Mutating a nanobody against Photobacterium VgrG

The target is the type VI secretion system tip protein VgrG from Photobacterium.

Target sequence: MASGLQFTFTVEGLDASTFAVTEFRGSDGLSLPFSFSIDLASRNPSLSPNDTVDRNCSLSVWREGELKQQWFGIVAGFSQGDTGYHHTLYQVQMIPPIGRLALRHNSRIFGGDSN

Starting nanobody, numbered sequentially like the target: QVQLVESGGGLVQPGGSLRLSCAASGSLFSIFNMGWYRQAPGKQRELVAHISRSGSTDYADSVKGRFTISRDNAKNTVYLQMNSLKPEDTAVYYCNEDIRASYDGKPAYVPRGNSWGQGTQVTVSS

Modelled complex:
Amino acid sequence: MASGLQFTFTVEGLDASTFAVTEFRGSDGLSLPFSFSIDLASRNPSLSPNDTVDRNCSLSVWREGELKQQWFGIVAGFSQGDTGYHHTLYQVQMIPPIGRLALRHNSRIFGGDSN
Amino acid sequence: QVQLVESGGGLVQPGGSLRLSCAASGSLFSIFNMGWYRQAPGKQRELVAHISRSGSTDYADSVKGRFTISRDNAKNTVYLQMNSLKPEDTAVYYCNEDIRASYDGKPAYVPRGNSWGQGTQVTVSS
Repeated sequence: MASGLQFTFTVEGLDASTFAVTEFRGSDGLSLPFSFSIDLASRNPSLSPNDTVDRNCSLSVWREGELKQQWFGIVAGFSQGDTGYHHTLYQVQMIPPIGRLALRHNSRIFGGDSN
Repeated sequence: QVQLVESGGGLVQPGGSLRLSCAASGSLFSIFNMGWYRQAPGKQRELVAHISRSGSTDYADSVKGRFTISRDNAKNTVYLQMNSLKPEDTAVYYCNEDIRASYDGKPAYVPRGNSWGQGTQVTVSS
């Protein structure tokens, strides 16, 4: 019996299989349309801010191979947590792509209408 | 793919107890949150209990105070102790890796993937 949702997180320049999502938390920011804190696991113990910060990234939600929701952004923060026998835990801060403001004078809110 | 094997179900009288086990194969168990779900015939699968990788727990209102979830990361196993069982607890019980998704401080628990075990039947009848 198959049910439930699949979550993927990708960072530009890293293999799509690099991360497994274990948890995420989203909120409205004071000056941003969204902010995600994403808990990740990886078999690669050597990932660093140099590999991730300022890169484009996406958080995707799938059901039965069909994309149901997706956010695009940039990595604003990256930290390493506990290292297990086969995996290392990481946390990413993901924010909207601020660089698009040059094309839009008034900011656009991605993923939320929460005022 | 992770493989999950549930066990410990059976037939019990109301008021009885059972202890379910979920053995996870694969190397990822200690880094994921885990949950127990149940599905009665003709009903949707529902979350019963959740445990984070660090041991924090949460329960459906219908089982709070009667069920206790626990985990043993060295054995890649999660447990559900079920006390004071009621006929309403009759279902097939499944474990899975959980995603805890939180928005504006409001948590929700969603199964991480589509890989379910066969489950273990719990039947509570007199």

All structures and binding effects described here come from computation rather than experiment.

Mutant 1. L28I in CDR1 and D98T in CDR3 were made in the starting nanobody, which could not be placed reliably on the target, so neither old residue had known partners. Predicted binding was stronger, and this mutant became the baseline. Ile28 rested against target His86 and His87, while Thr98 grazed target Thr22. Either the new packing or the removal of a charge may have helped.

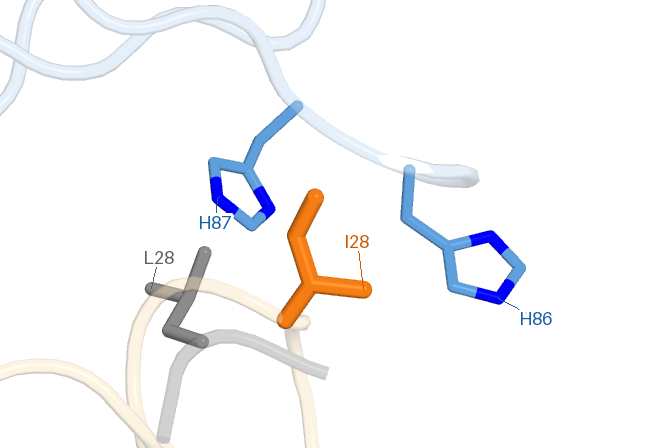
L28I beside target His86 and His87, with the old side chain gray, the new one orange and target residues blue. Dashes in these pictures mark polar contacts in a single prediction; the discussion ignores those that don't recur across predictions.

Mutant 2. F32N replaced a CDR1 ring lying against target Thr22, and P111N a CDR3 proline touching target Gly4. The pair was predicted to impair binding. No dependable complex emerged, perhaps because polar asparagines were poor substitutes for nonpolar rings.

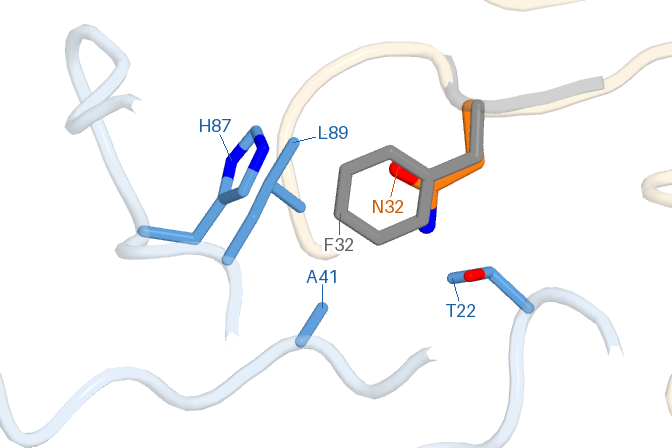
F32N near target Thr22, Ala41, His87 and Leu89.

Mutant 3. I28L restored leucine beside target His86 and His87, while R112I removed a CDR3 arginine that brushed target Leu5, Gln6, Ala20 and Val21. This mutant ranked worse. Its position on the target was uncertain, leaving no contacts to show which mutation was responsible.

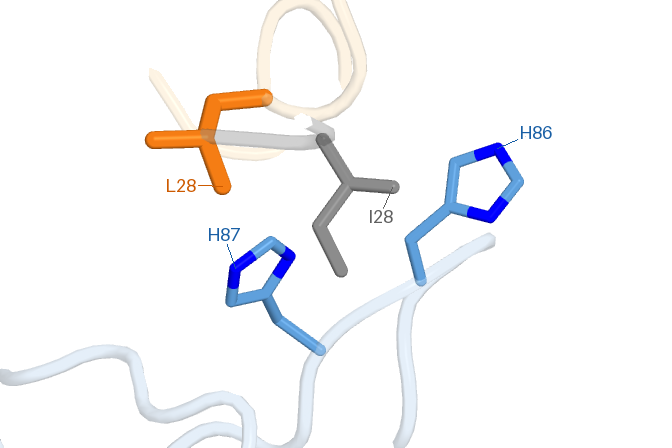
I28L beside target His86 and His87.

Mutant 4. S102A was combined with P111Y, next to target Gly4. Ser102, in CDR3, had leaned on target Arg25 and formed backbone hydrogen bonds with target Phe24 and Gly26. Predicted binding was weaker. The binding mode became unclear. Alanine can make the same backbone bonds, so the missing hydroxyl or the bulky tyrosine may have been the difficulty.

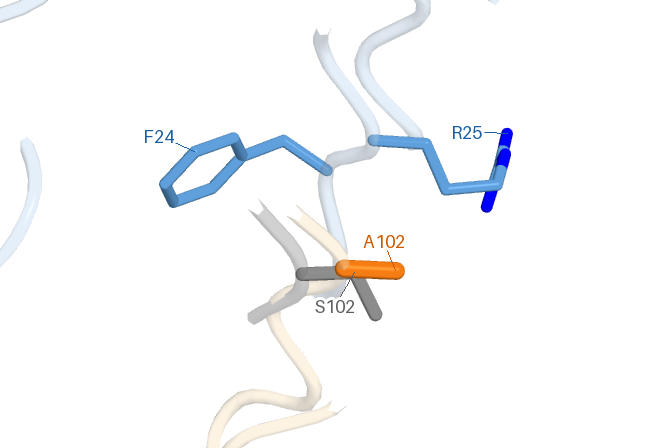
S102A beside target Phe24 and Arg25.

Mutant 5. I99W and Y103S both altered CDR3. Ile99 had contacted target Phe7 and Thr22, while Tyr103 had covered target Gly26 and hydrogen-bonded to target Asp28. The combination was predicted to be deleterious. No trustworthy arrangement was found; tryptophan may have crowded one site, or serine left the other bare.

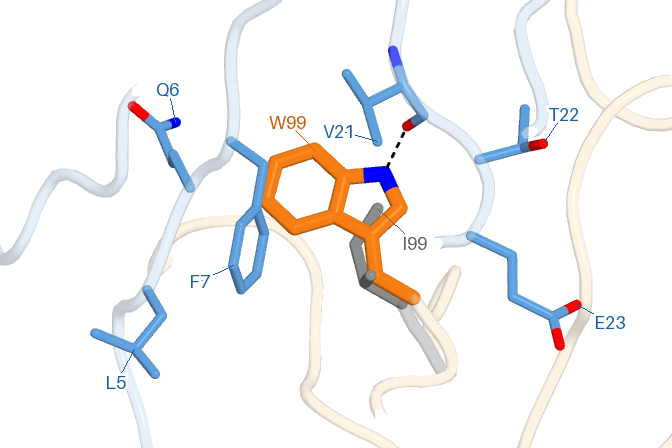
I99W near target Phe7, Val21, Thr22 and Glu23.

Mutant 6. F29S removed a CDR1 ring with no consistent target partner, and S102Y enlarged the serine that lay along target Phe24, Arg25 and Gly26. The mutant ranked worse than the baseline. It could not be positioned reliably. Tyrosine may have disturbed the backbone pairing, although Phe29 could also have supported its own loop.

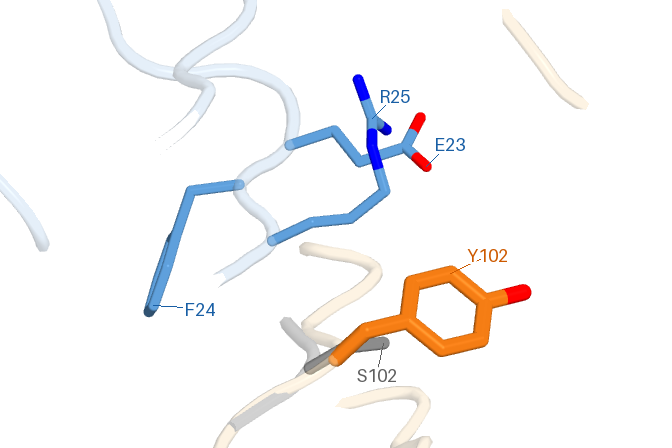
S102Y beside target Glu23, Phe24 and Arg25.

Mutant 7. R53Y removed the CDR2 arginine that formed a salt bridge with target Asp82, and S102R replaced the serine beside target Arg25. Together they were predicted to impair binding. The modelled complex was again uncertain. Tyrosine cannot form a salt bridge, and Arg102 could have been repelled by target Arg25, so either was a plausible cause.

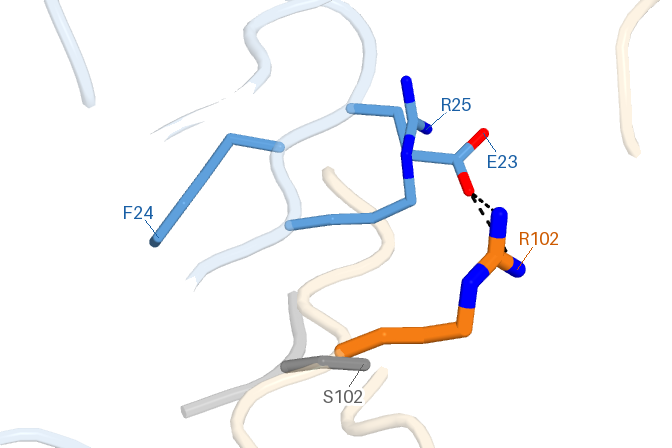
S102R beside target Glu23, Phe24 and Arg25.

Mutant 8. R100K and Y103W came next, both in CDR3. Arg100 had touched target Glu23 and bonded to the backbone of target Phe24, with its charge close to target Arg25. Tyr103 had met target Gly26 and Asp28. Predicted binding was much stronger, and both mutations were kept. Lys100 preserved the Glu23 and Phe24 contacts without the close approach to Arg25. Trp103 gave up the hydrogen bond to Asp28 but spread across target Gly26, Ser27, Phe34 and Phe36, and nanobody Gly113 gained a backbone bond to target Leu5. Reduced repulsion and broader aromatic packing were both likely contributors.

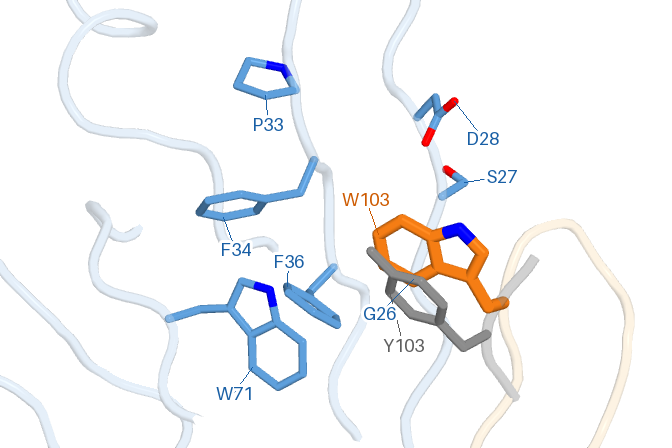
Y103W among target Gly26, Ser27, Asp28, Phe34 and Phe36.

Mutant 9. D104N was paired with V110T, whose valine had touched target Leu5. Asp104, also in CDR3, had contacted target Ser27 and bonded to the backbones of target Gly26 and Asp28, placing its negative charge near that of Asp28. The pair was predicted to be beneficial and joined the baseline. Asn104 retained those contacts and added a hydrogen bond to Asp28, while Thr110 reached target Phe7 as well as Leu5. The neutral amide probably turned a repulsion into an attraction, though its share of the gain was not isolated.

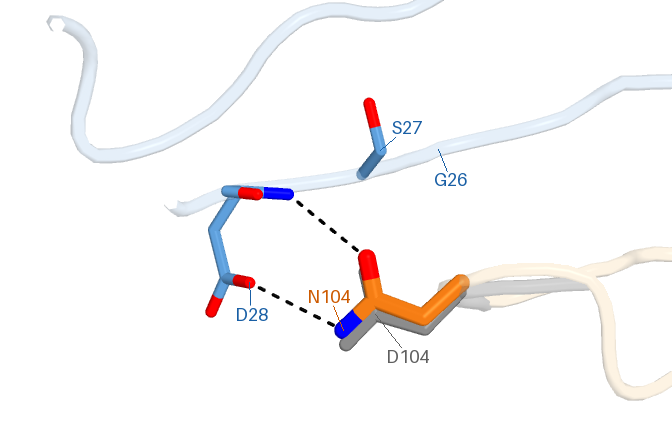
D104N beside target Gly26, Ser27 and Asp28.

Mutant 10. I28D put an acid in place of the isoleucine against target His86 and His87. N114D did the same to a CDR3 asparagine that skimmed target Ala2, Ser3 and Gln6. The predicted effect was neutral, and the baseline stayed. Asp28 of the nanobody touched and hydrogen-bonded to target His87, Asp114 met target Ser3, and Pro111 lost contact with target Gly4. The new interactions may simply have offset the lost packing.

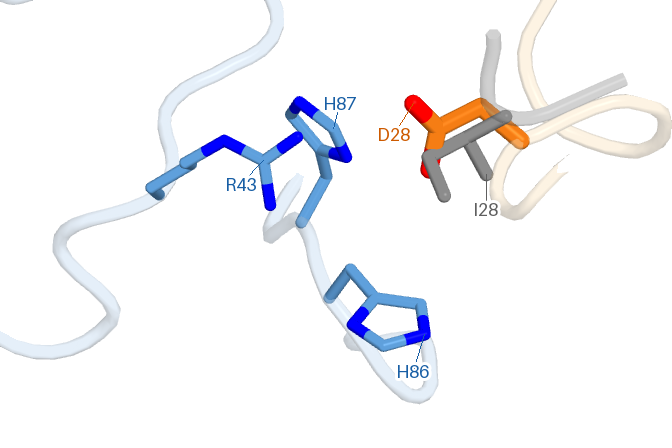
I28D near target Arg43, His86 and His87.

Mutant 11. A101Y enlarged a CDR3 alanine resting on target Phe24, and P111A replaced the proline at target Gly4. Predicted binding was essentially unchanged, so neither was kept. Tyr101 touched target Phe7 as well as Phe24, and Ala111 formed a backbone hydrogen bond with target Leu5. Nanobody Ser102, however, lost its contact with target Arg25, suggesting that making room for the ring carried a cost.

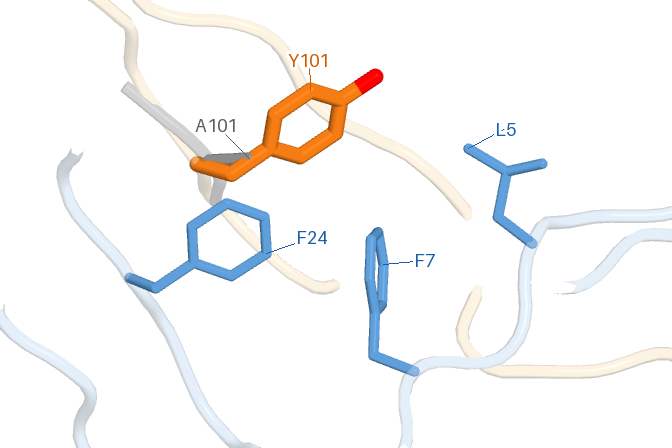
A101Y near target Leu5, Phe7 and Phe24.

Mutant 12. R53S and W103S shortened two large side chains. Arg53 had paired with target Asp82 and touched target Leu89; Trp103 in this baseline covered target Gly26, Ser27, Asp28 and Phe36. The mutant ranked far worse. No credible complex remained, presumably because serine could replace neither the charge nor the broad ring surface.

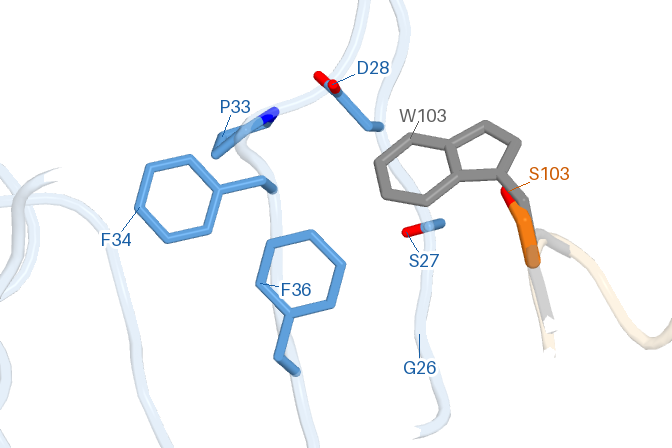
W103S among target Gly26, Ser27, Asp28, Phe34 and Phe36.

Mutant 13. S102F and N104G changed the residues flanking Trp103, which between them ran along the target from Phe24 to Asp28 and hydrogen-bonded to its backbone. They were predicted to impair binding severely. The nanobody no longer had a well-defined placement. Phenylalanine may have obstructed the pairing, while glycine removed the amide and could have loosened the loop.

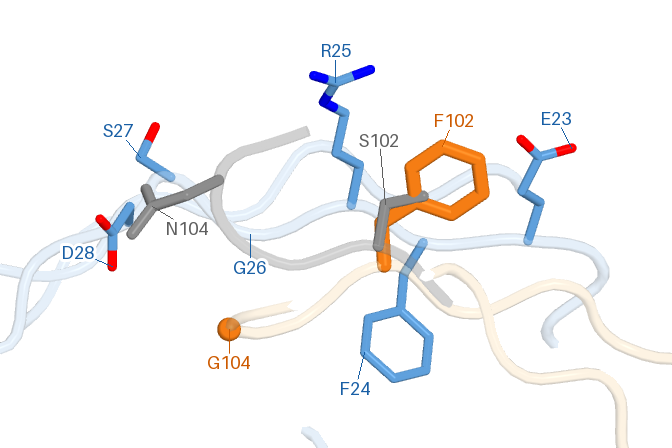
S102F and N104G along target Phe24, Arg25, Gly26, Ser27 and Asp28.

Mutant 14. N33M replaced a CDR1 asparagine hydrogen-bonded to target Glu23, and P111A again replaced the proline at target Gly4. Predicted binding was stronger, making this the new baseline. Met33 had no lasting target partner, but Ala111 bonded to the backbone of target Leu5, and nanobody Gly113 to that of target Gly4. Unlike proline, alanine has a backbone NH to donate, which may explain the gain. P111A had also been in neutral mutant 11, so its partner mutation apparently mattered.

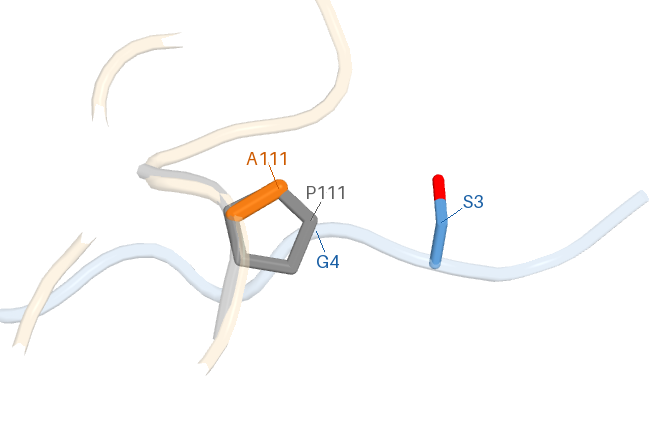
P111A beside target Ser3 and Gly4.

Mutant 15. I31V shortened a CDR1 isoleucine in slight contact with target Thr22, Ala41 and Leu89. A111Y replaced the alanine bonded to the backbone of target Leu5. The combination was predicted to be deleterious. Val31 settled more firmly against the same partners, whereas Tyr111 lay on target Ser3 and Gly4 without the Leu5 bond. That lost bond seemed the likelier cause.

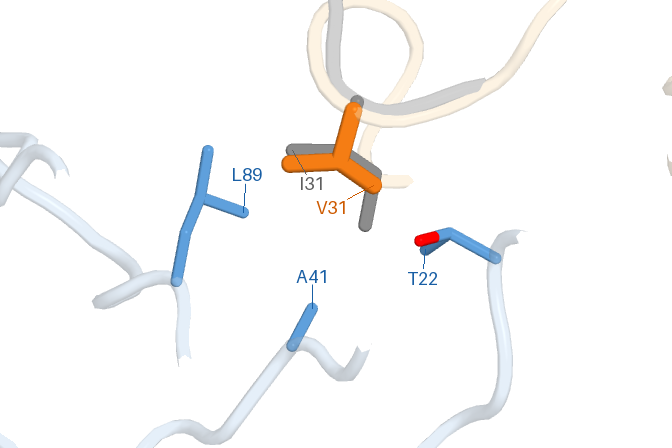
I31V beside target Thr22, Ala41 and Leu89.

Mutant 16. I31V, at the same loose contact with target Thr22, Ala41 and Leu89, was now paired with T110I, where threonine had touched target Leu5 and Phe7. This pair was predicted to improve binding and was carried forward. Val31 nestled against target Thr22, Ala41, His87 and Leu89. Ile110 kept the threonine's partners, and its nonpolar surface probably suited them better than a hydroxyl. The result also strengthened the case against Tyr111 in mutant 15.

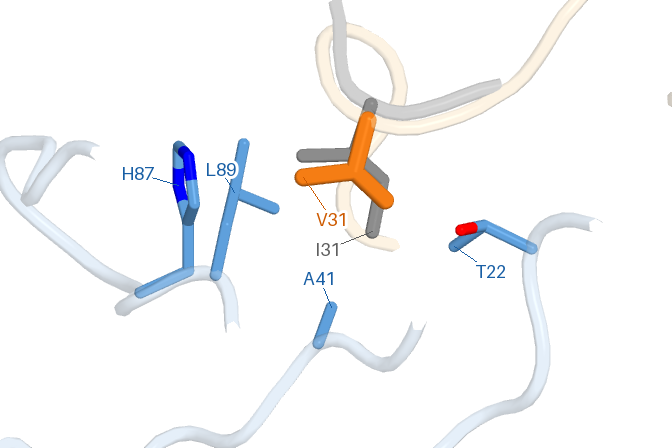
I31V among target Thr22, Ala41, His87 and Leu89.

Mutant 17. V31I reversed the change at target Thr22, Ala41, His87 and Leu89, and I110L altered the branching of the side chain against target Leu5 and Phe7. Predicted binding was weaker. Ile31 lost contact with Leu89, while Leu110 retained both partners. As hydrophobic character was preserved, shape at one or both positions probably made the difference.

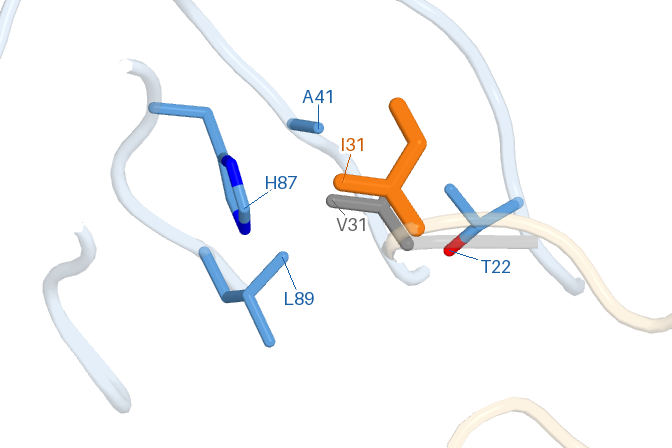
V31I among target Thr22, Ala41, His87 and Leu89.

Mutant 18. A101K and S102D introduced charges where alanine had touched target Phe24, and serine had touched target Arg25 and bonded to the backbones of target Phe24 and Gly26. The mutant ranked far worse. Those contacts all persisted, so they did not explain the drop. One possibility was the cost of stripping water from charged groups in a close-fitting interface.

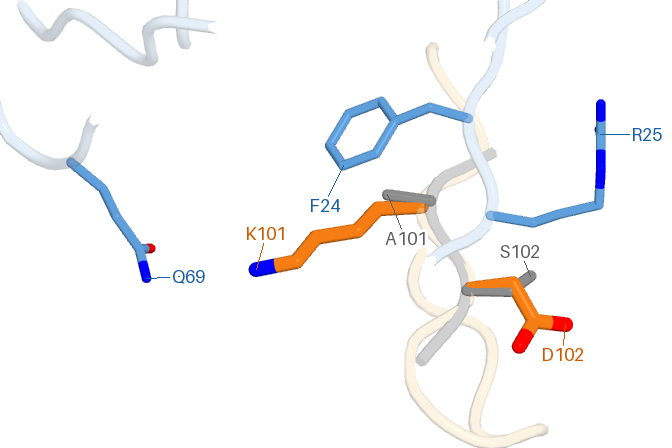
A101K and S102D near target Phe24, Arg25 and Gln69.

The best design overall was mutant 16, which ranked far better than the starting nanobody and had a confidently modelled interface. Relative to the start, it carried L28I, I31V, N33M, D98T, R100K, Y103W, D104N, V110I and P111A.

Final sequence: QVQLVESGGGLVQPGGSLRLSCAASGSIFSVFMMGWYRQAPGKQRELVAHISRSGSTDYADSVKGRFTISRDNAKNTVYLQMNSLKPEDTAVYYCNETIKASWNGKPAYIARGNSWGQGTQVTVSS

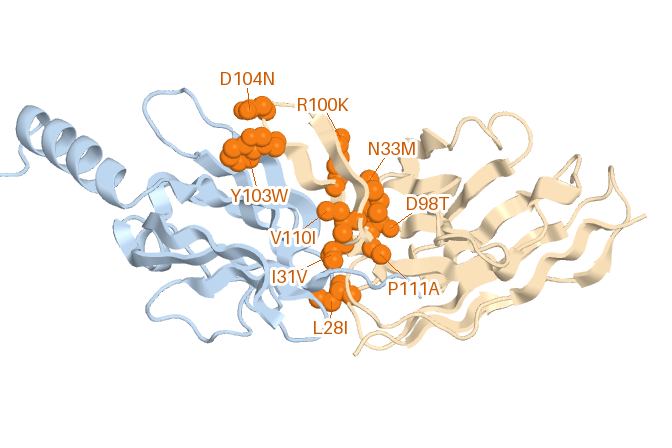
The final complex, with the target pale blue, the nanobody pale orange and side chains that differ from the start as orange spheres.

The predictions favor a binder whose CDR3 pairs with the target backbone, using positions 100, 102 and 104 at target Phe24 and Gly26, and positions 111 and 113 at target Leu5. Along this loop they favor lysine at 100 beside target Glu23, small uncharged residues at 101 and 102, tryptophan at 103 reaching target Phe36, and a neutral amide at 104 facing target Asp28. Alanine suits 111, where proline cannot donate a backbone bond and tyrosine did not keep one.

Nonpolar packing completes the modelled interface. Ile99 and Ile110 meet target Phe7, Val31 fits among target Thr22, Ala41, His87 and Leu89, and Phe32 covers target Thr22. Arg53 appears worth keeping, although in the final model it touched target Leu89 without the earlier salt bridge. Position 28, beside target His87, seems more tolerant.

The predictions argue against placing like charges near target Arg25 or Asp28, adding charges at 101 and 102 together, or shrinking the ring at 103. Every mutant that replaced Ser102 ranked worse. Because all mutations came in pairs, these preferences remain inferences about individual positions.